# Computed Substitutions in a Helical Minibinder Against Prostaglandin E Synthase 2

## The covered surface

The binder covers a largely helical, mostly greasy surface of prostaglandin E synthase 2 from asterids, ringed by charged side chains. The target sequence used may be a single domain of the protein. The binder is a 94-residue helical minibinder. Every structure described here is a model, and every effect on binding is a prediction from scoring those modelled interfaces; nothing was measured.

Target sequence: MAMYFVSTKLKKKHNITDERAALYEAAETWVDALKGREFLGGAKPNLADLAVYGVLRPIRYLKSGRDMVERTRIGDWYADADA

Starting binder sequence: SSEDDWEALRQVKYFVLVAIFVVRGEIGSDDEVDEIVEALFKEFVRVLRKFGKSEAAQRLADKVESADPNDDDEIEEILEEWDDVVEELREEDQ

On the target, Leu23, Ala26, Ala27, Trp30, Ala51, Val52, Val55 and Leu56 form the apolar centre. Around it lie Lys35, Arg37, Arg57 and Lys63, with Lys11, Lys13 and Glu19 towards another edge. In the starting model, binder helix 1 ran along the centre with Phe15 buried in it, helix 2 covered the side formed by Leu47, Leu50, Ala51 and Pro58, and helix 4 added a smaller contact. Binder acids Asp4, Asp5 and Glu43 paired with target Lys35, Arg37 and Arg57. Each round below is compared with the parent sequence, meaning the best design up to that point.

## Helix 1 from Trp30 to Glu19

The first round combined two helix 1 substitutions, glutamine 11 to leucine and phenylalanine 21 to isoleucine. Gln11 had no lasting contact with the target, while Phe21 lay against target Lys11. Predicted binding to the target moved upward, and both changes were carried forward. Leu11 now rested on target Thr29 and Trp30, and Ile21 touched Leu10, Lys11 and Glu19. A likely reason is that apolar side chains replaced a polar one and a poorly used ring, though the round cannot divide the gain between them.

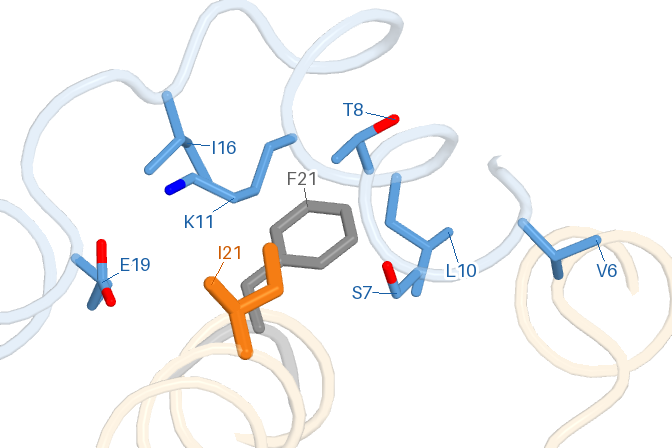
Phenylalanine 21 to isoleucine, with the old side chain in gray, the new one in orange and target residues, including Leu10, Lys11 and Glu19, in blue. Only one of the repeated predictions is pictured each time, with dashes for its possible hydrogen bonds; a bond that most other predictions lack is treated as absent in the text.

The next round joined valine 18 to leucine, valine 22 to leucine and alanine 39 to glutamate. Val18 sat against target Ala22 and Leu23, Val22 against Glu19 and Leu23, and Ala39, on helix 2, against Pro58. With these substitutions made, the binder was predicted to bind the target about equally well, and the parent sequence stayed. Leu18 kept its contacts, Leu22 added Arg20 and Ser64, and Glu39 formed a salt bridge with target Arg57. The contacts do not explain why these additions brought no predicted gain.

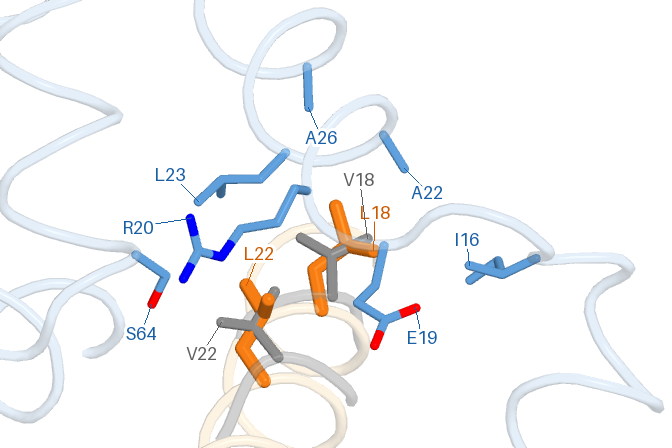
Valine 22 to leucine and valine 18 to leucine, shown with target Glu19, Arg20, Ala22, Leu23 and Ser64.

## Helix 4 beside Lys13 and His14

On helix 4, glutamate 76 to phenylalanine was paired with leucine 79 to glutamine. Glu76 held target Lys13 through a salt bridge and hydrogen-bonded to His14; Leu79 made only slight contact with His14. Per the model, the pair probably lowers affinity for the target by a large margin, so it was dropped. Phe76 lay across target Lys9, Leu10 and Lys13, and Gln79 gained a hydrogen bond to His14. The loss of a negative charge facing Lys13 is a plausible cause, although the two substitutions were not tested apart.

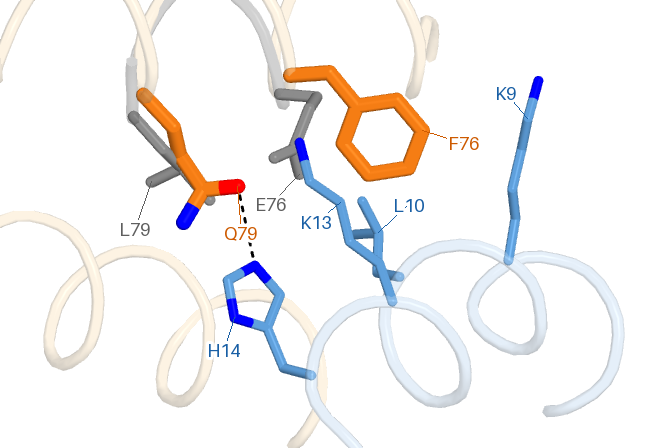
Glutamate 76 to phenylalanine and leucine 79 to glutamine, shown with target Lys9, Leu10, Lys13 and His14.

## Helix 1 between Leu40 and Leu62

Attention then returned to helix 1, with alanine 8 to leucine, valine 12 to isoleucine and glutamate 26 to threonine. Ala8 touched target Leu40, and Val12 touched Ala48 and Ala51. Glu26 hydrogen-bonded to Ser64 and to the backbone of Lys63 and Ser64. Predicted binding to the target went sharply downward, and the parent sequence was kept. Leu8 reached Trp30 and Ala33 as well as Leu40, and Ile12 added Val52, but Thr26 only grazed Arg20. The salt bridges from binder Asp4 and Asp5 also disappeared. The lost charged and polar contacts probably outweighed the added apolar ones.

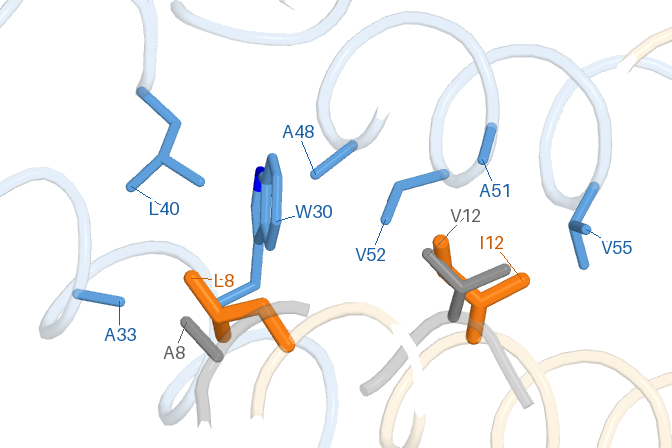
Valine 12 to isoleucine and alanine 8 to leucine, shown with target Trp30, Ala33, Leu40, Ala48, Ala51 and Val52.

Tyrosine 14 to methionine and phenylalanine 15 to isoleucine were tried together. Tyr14 rested on target Ala26, while Phe15 was surrounded by Ala26, Ala27, Trp30, Val52, Leu56 and Ile74. A binder with both substitutions was predicted to bind the target about equally well; neither was carried forward. Met14 kept Ala26, and Ile15 kept Ala26, Val52 and Leu56 but gave up the rest. Both new side chains are apolar, which may be why this greasy region accepted them, though the contacts leave it unclear why the smaller Ile15 carried no predicted cost.

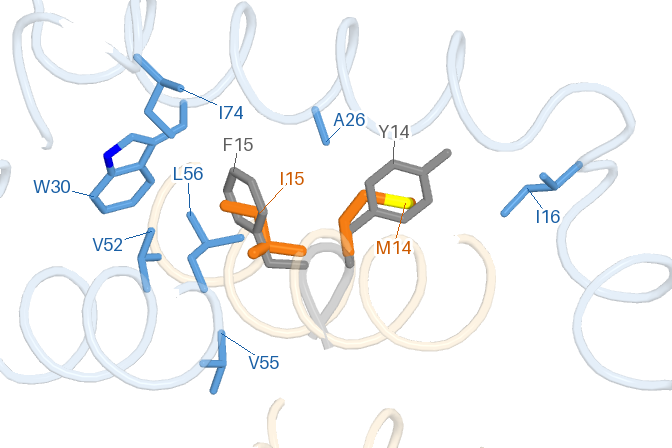
Phenylalanine 15 to isoleucine and tyrosine 14 to methionine, shown with target Ala26, Trp30, Val52, Leu56 and Ile74.

A further round on helix 1 held alanine 8 to tyrosine, valine 22 to arginine and valine 23 to isoleucine. In the parent sequence, Ala8 touched target Leu40, Val22 lay on Glu19 and Leu23, and Val23 made glancing contact with Ile59 and Leu62. Per the model, the combination probably lowers affinity for the target greatly, and it was discarded. The model could not place this version reliably, so there are no new contacts to interpret. The added bulk at position 8 may have contributed, but nothing here isolates it.

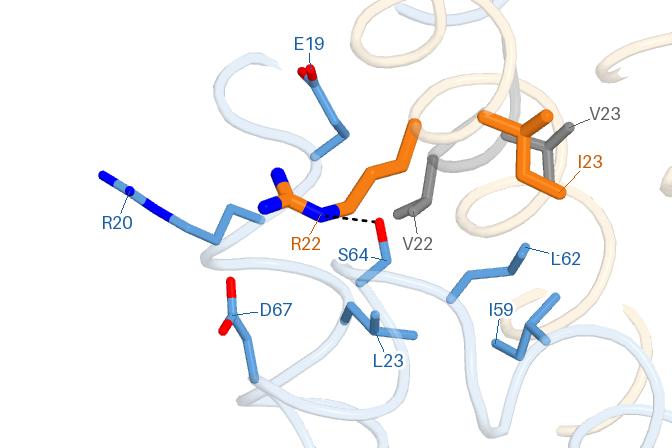
Valine 22 to arginine and valine 23 to isoleucine, shown with target Glu19, Arg20, Leu23, Ile59 and Leu62.

Three conservative substitutions followed: leucine 9 to methionine and isoleucine 21 to leucine on helix 1, and glutamate 76 to aspartate on helix 4. Leu9 touched target Ala48, Ile21 touched Leu10, Lys11 and Glu19, and Glu76 bound Lys13 and His14 as before. Predicted binding to the target moved upward, and all three became part of the parent sequence. Met9 kept Ala48, Asp76 kept both its salt bridge and its hydrogen bond, and Leu21 added Ile16. That extra apolar contact may have helped, but the round does not show which substitution mattered.

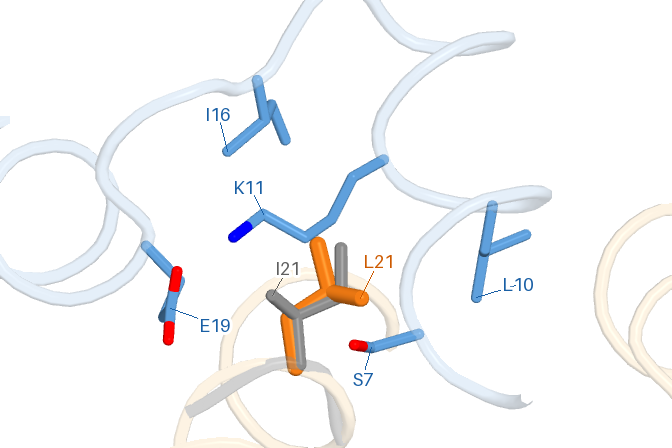
Isoleucine 21 to leucine, shown with target Leu10, Lys11, Ile16 and Glu19.

## Helix 2 and its neighbours

Next came glutamate 7 to phenylalanine on helix 1 with leucine 40 to isoleucine on helix 2. Glu7 had no lasting contact with the target, and Leu40 sat against target Val55. If these substitutions are made, the binder is predicted to bind the target about equally well; the parent sequence was unchanged. Phe7 still found no partner, while Ile40 kept Val55 and added Pro58. Leucine and isoleucine are similar in size and equally apolar, which probably explains the small effect at position 40.

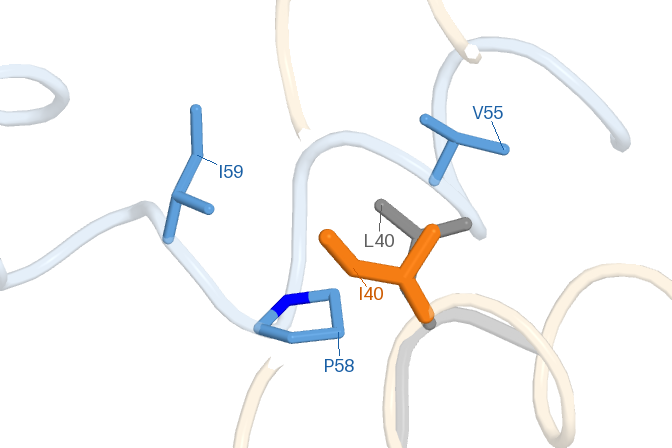
Leucine 40 to isoleucine, shown with target Val55, Pro58 and Ile59.

Valine 47 to leucine and phenylalanine 51 to valine, both on helix 2, were combined with leucine 89 to valine on helix 4. Val47 lay on target Leu50 and Ala51, Phe51 on Leu50, and Leu89 brushed target Leu47. Per the model, this set probably lowers affinity for the target strongly, and it was not kept. The new Leu47 of the binder held the same two contacts, Val51 moved from target Leu50 to target Leu47, and Val89 changed little. The loss of the large aromatic ring at position 51 is one possible cause, but these modest shifts do not account for so large a drop.

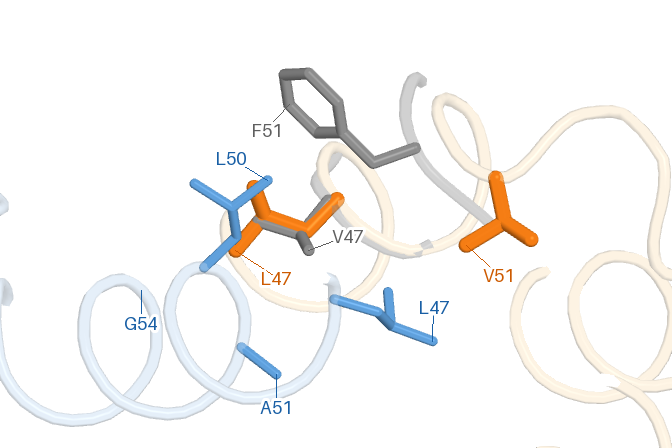
Valine 47 to leucine and phenylalanine 51 to valine, shown with target Leu47, Leu50 and Ala51.

Valine 18 to phenylalanine on helix 1 was tested with leucine 40 to arginine on helix 2. Val18 rested on target Ala22 and Leu23, and Leu40 on Val55. Predicted binding to the target fell steeply, and the parent sequence remained in place. Phe18 spread over Ile16, Ala22, Leu23 and Ala26, while Arg40 left Val55 for Pro58. Binder Tyr14 lost Ile16 and Ala26, the same two residues that Phe18 gained, so the larger ring may have crowded it out. The effect of the new charge at position 40 cannot be separated.

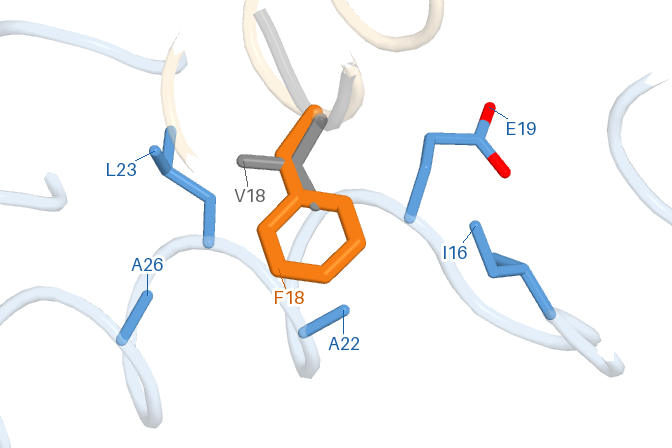
Valine 18 to phenylalanine, shown with target Ile16, Ala22, Leu23 and Ala26.

## The Glu19 edge and the contact with Trp30

The following round took leucine 17 to arginine and valine 22 to leucine on helix 1, with glutamate 43 to serine on helix 2. Leu17 touched target Leu10, His14 and Ile16; Val22 touched Glu19, Arg20 and Leu23; Glu43 lay on Gly54 and formed a salt bridge with Arg57. With all three made, the binder was predicted to bind the target worse, and none was retained. Arg17 kept only a trace of contact with Leu10, and Leu22 added Ser64. Ser43 hydrogen-bonded to the backbone of Gly54 but no longer paired with Arg57. Lost apolar contact at 17 and lost charge pairing at 43 are the likely causes, in unknown proportion.

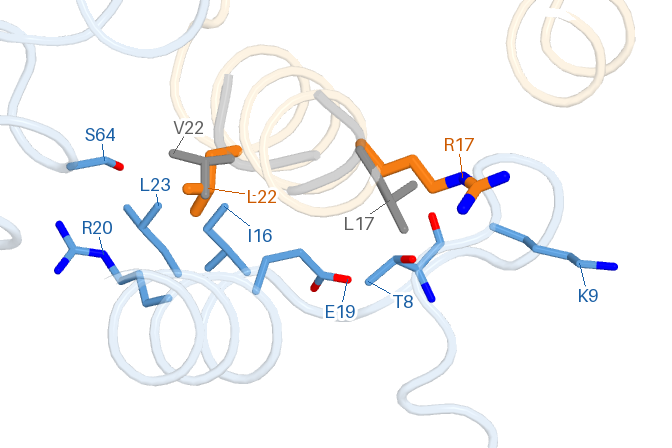
Valine 22 to leucine and leucine 17 to arginine, shown with target Ile16, Glu19, Arg20, Leu23 and Ser64.

Leucine 11 to methionine, leucine 21 to methionine and phenylalanine 44 to tryptophan were then combined. Leu11 covered target Thr29 and Trp30, Leu21 covered Leu10, Lys11, Ile16 and Glu19, and Phe44, on helix 2, lay against Ala51. Per the model, the trio probably lowers affinity for the target, and it was set aside. Met11 lost Trp30 and Met21 lost Ile16, whereas Trp44 added Gly54 and a hydrogen bond to the backbone of Ala51. The weaker apolar contact on helix 1 probably counted for more than the gain on helix 2.

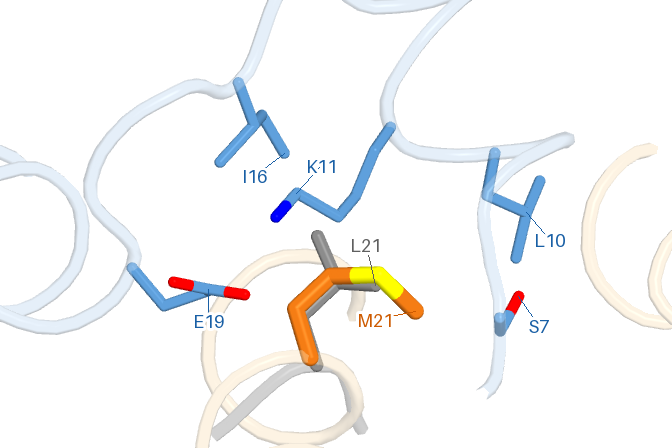
Leucine 21 to methionine, shown with target Leu10, Lys11, Ile16 and Glu19.

Another helix 1 round put together aspartate 4 to glutamate, leucine 11 to glutamate and tyrosine 14 to lysine. Asp4 paired with target Lys35, Leu11 lay on Thr29 and Trp30, and Tyr14 on Ile16 and Ala26. Predicted binding to the target moved downward, leaving the parent sequence as it was. Glu4 preserved the salt bridge, but Glu11 made no lasting contact and Lys14 only skimmed Ile16 and Ala26. Charged side chains probably suit these apolar positions poorly.

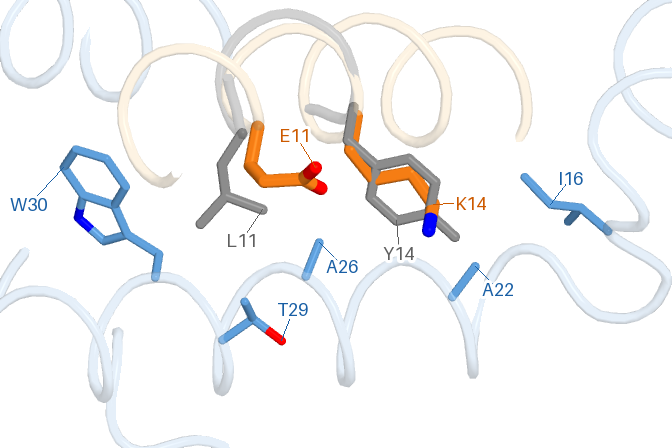
Tyrosine 14 to lysine and leucine 11 to glutamate, shown with target Ile16, Ala26, Thr29 and Trp30.

Leucine 11 to alanine was paired with leucine 21 to lysine. The parent contacts were those just described: Leu11 with target Thr29 and Trp30, Leu21 with Leu10, Lys11, Ile16 and Glu19. If both substitutions are made, the binder is predicted to bind the target far worse, and they were rejected. Ala11 made no lasting contact, and Lys21 kept only Glu19. The probable reason is the loss of apolar contact at both positions.

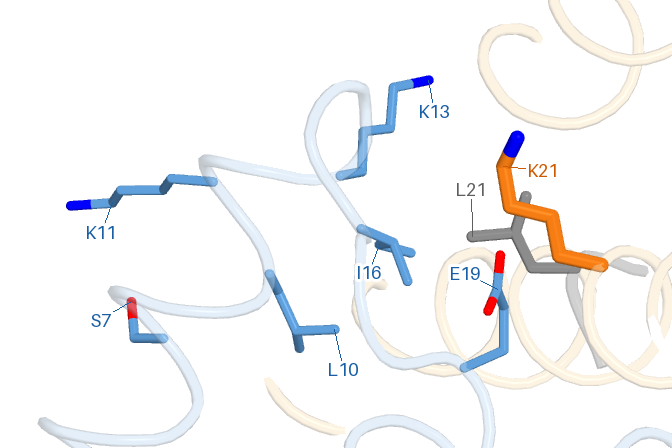
Leucine 21 to lysine, shown with target Leu10, Lys11, Ile16 and Glu19.

Valine 22 to asparagine was tried with glycine 28 to proline, the latter in the loop after helix 1. Val22 touched target Glu19, Arg20 and Leu23, and Gly28 had no lasting contact. Per the model, the pair probably does not alter affinity for the target to any clear extent, and the parent sequence stood. Asn22 hydrogen-bonded to Arg20 and to the backbone of Glu19, and also lay against Glu19, Leu23 and Ser64; Pro28 remained without a partner. This mixed polar and apolar edge can probably be met by either kind of side chain.

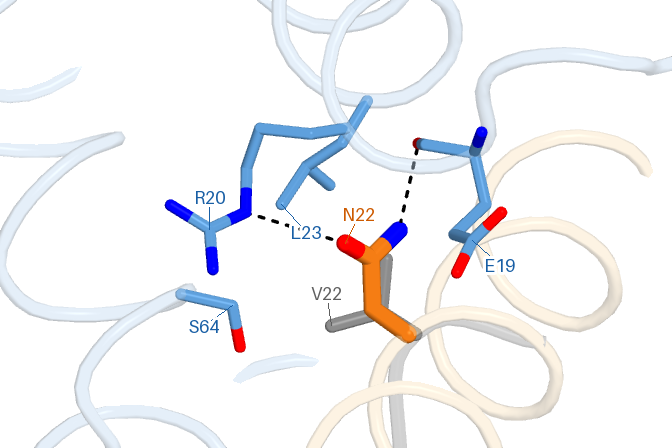
Valine 22 to asparagine, shown with target Glu19, Arg20, Leu23 and Ser64.

Leucine 11 to valine and glycine 25 to glutamate, on helix 1, were joined by isoleucine 36 to valine on helix 2. Leu11 covered target Thr29 and Trp30, Gly25 grazed Glu19, and Ile36 lay on Pro58 and Leu62. Predicted binding to the target moved downward, and no substitution was adopted. Val11 kept only Trp30, Val36 kept only Pro58, and Glu25 came to lie beside target Glu19. Repulsion between these like charges, along with the smaller apolar contacts, may explain the decline.

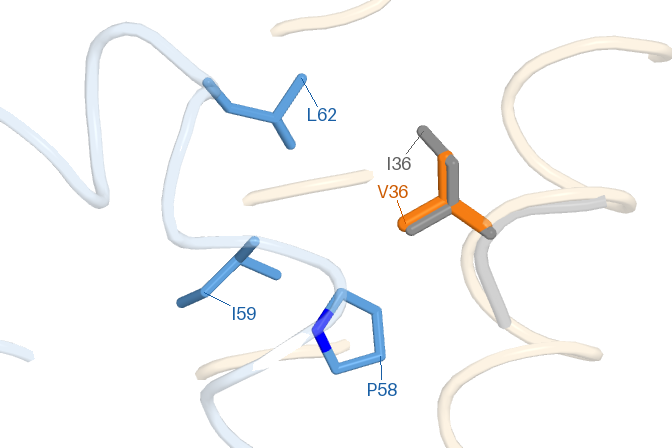
Isoleucine 36 to valine, shown with target Pro58, Ile59 and Leu62.

## The best design

The overall best was the parent sequence that had taken on methionine 9, leucine 11, leucine 21 and aspartate 76. It was predicted to bind far better than the starting design, with a confidently modelled interface.

Final binder sequence: SSEDDWEAMRLVKYFVLVAILVVRGEIGSDDEVDEIVEALFKEFVRVLRKFGKSEAAQRLADKVESADPNDDDEIDEILEEWDDVVEELREEDQ

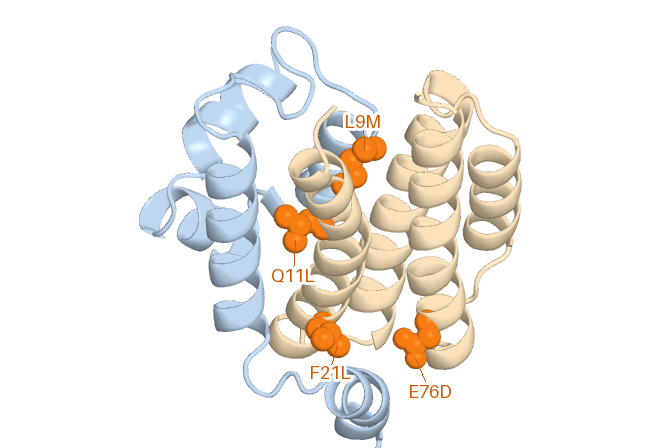
The whole final complex, with the target in pale blue, the binder in pale orange and the side chains that differ from the start as orange spheres.

## What this surface wants

The predictions favor an apolar helix 1 over the target's centre. Position 11 appears to want leucine against Thr29 and Trp30: methionine, valine, alanine and glutamate all appeared in rounds that declined, though never alone. Position 21 likewise favors leucine beside Leu10 and Ile16, with lysine a poor prospect. Phenylalanine or isoleucine looks acceptable at 15, and tyrosine or methionine at 14. Leucine at 17 is best left in place, and a small residue at 8 seems prudent.

At the rim, opposite charges are favored: acids at 4 and 5 for Lys35 and Arg37, at 43 for Arg57, and at 76 for Lys13, with Glu26 serving Lys63 and Ser64. Position 22 is more forgiving, since valine, leucine and asparagine all appeared in rounds without a clear change. On helix 2, leucine or isoleucine suits 40, and phenylalanine at 51 is the safer choice.

The things to avoid are charges placed against the apolar centre, acids beside Glu19, and trimmed side chains where leucine already fits. Because substitutions were always made in groups, these remain predicted preferences rather than established rules.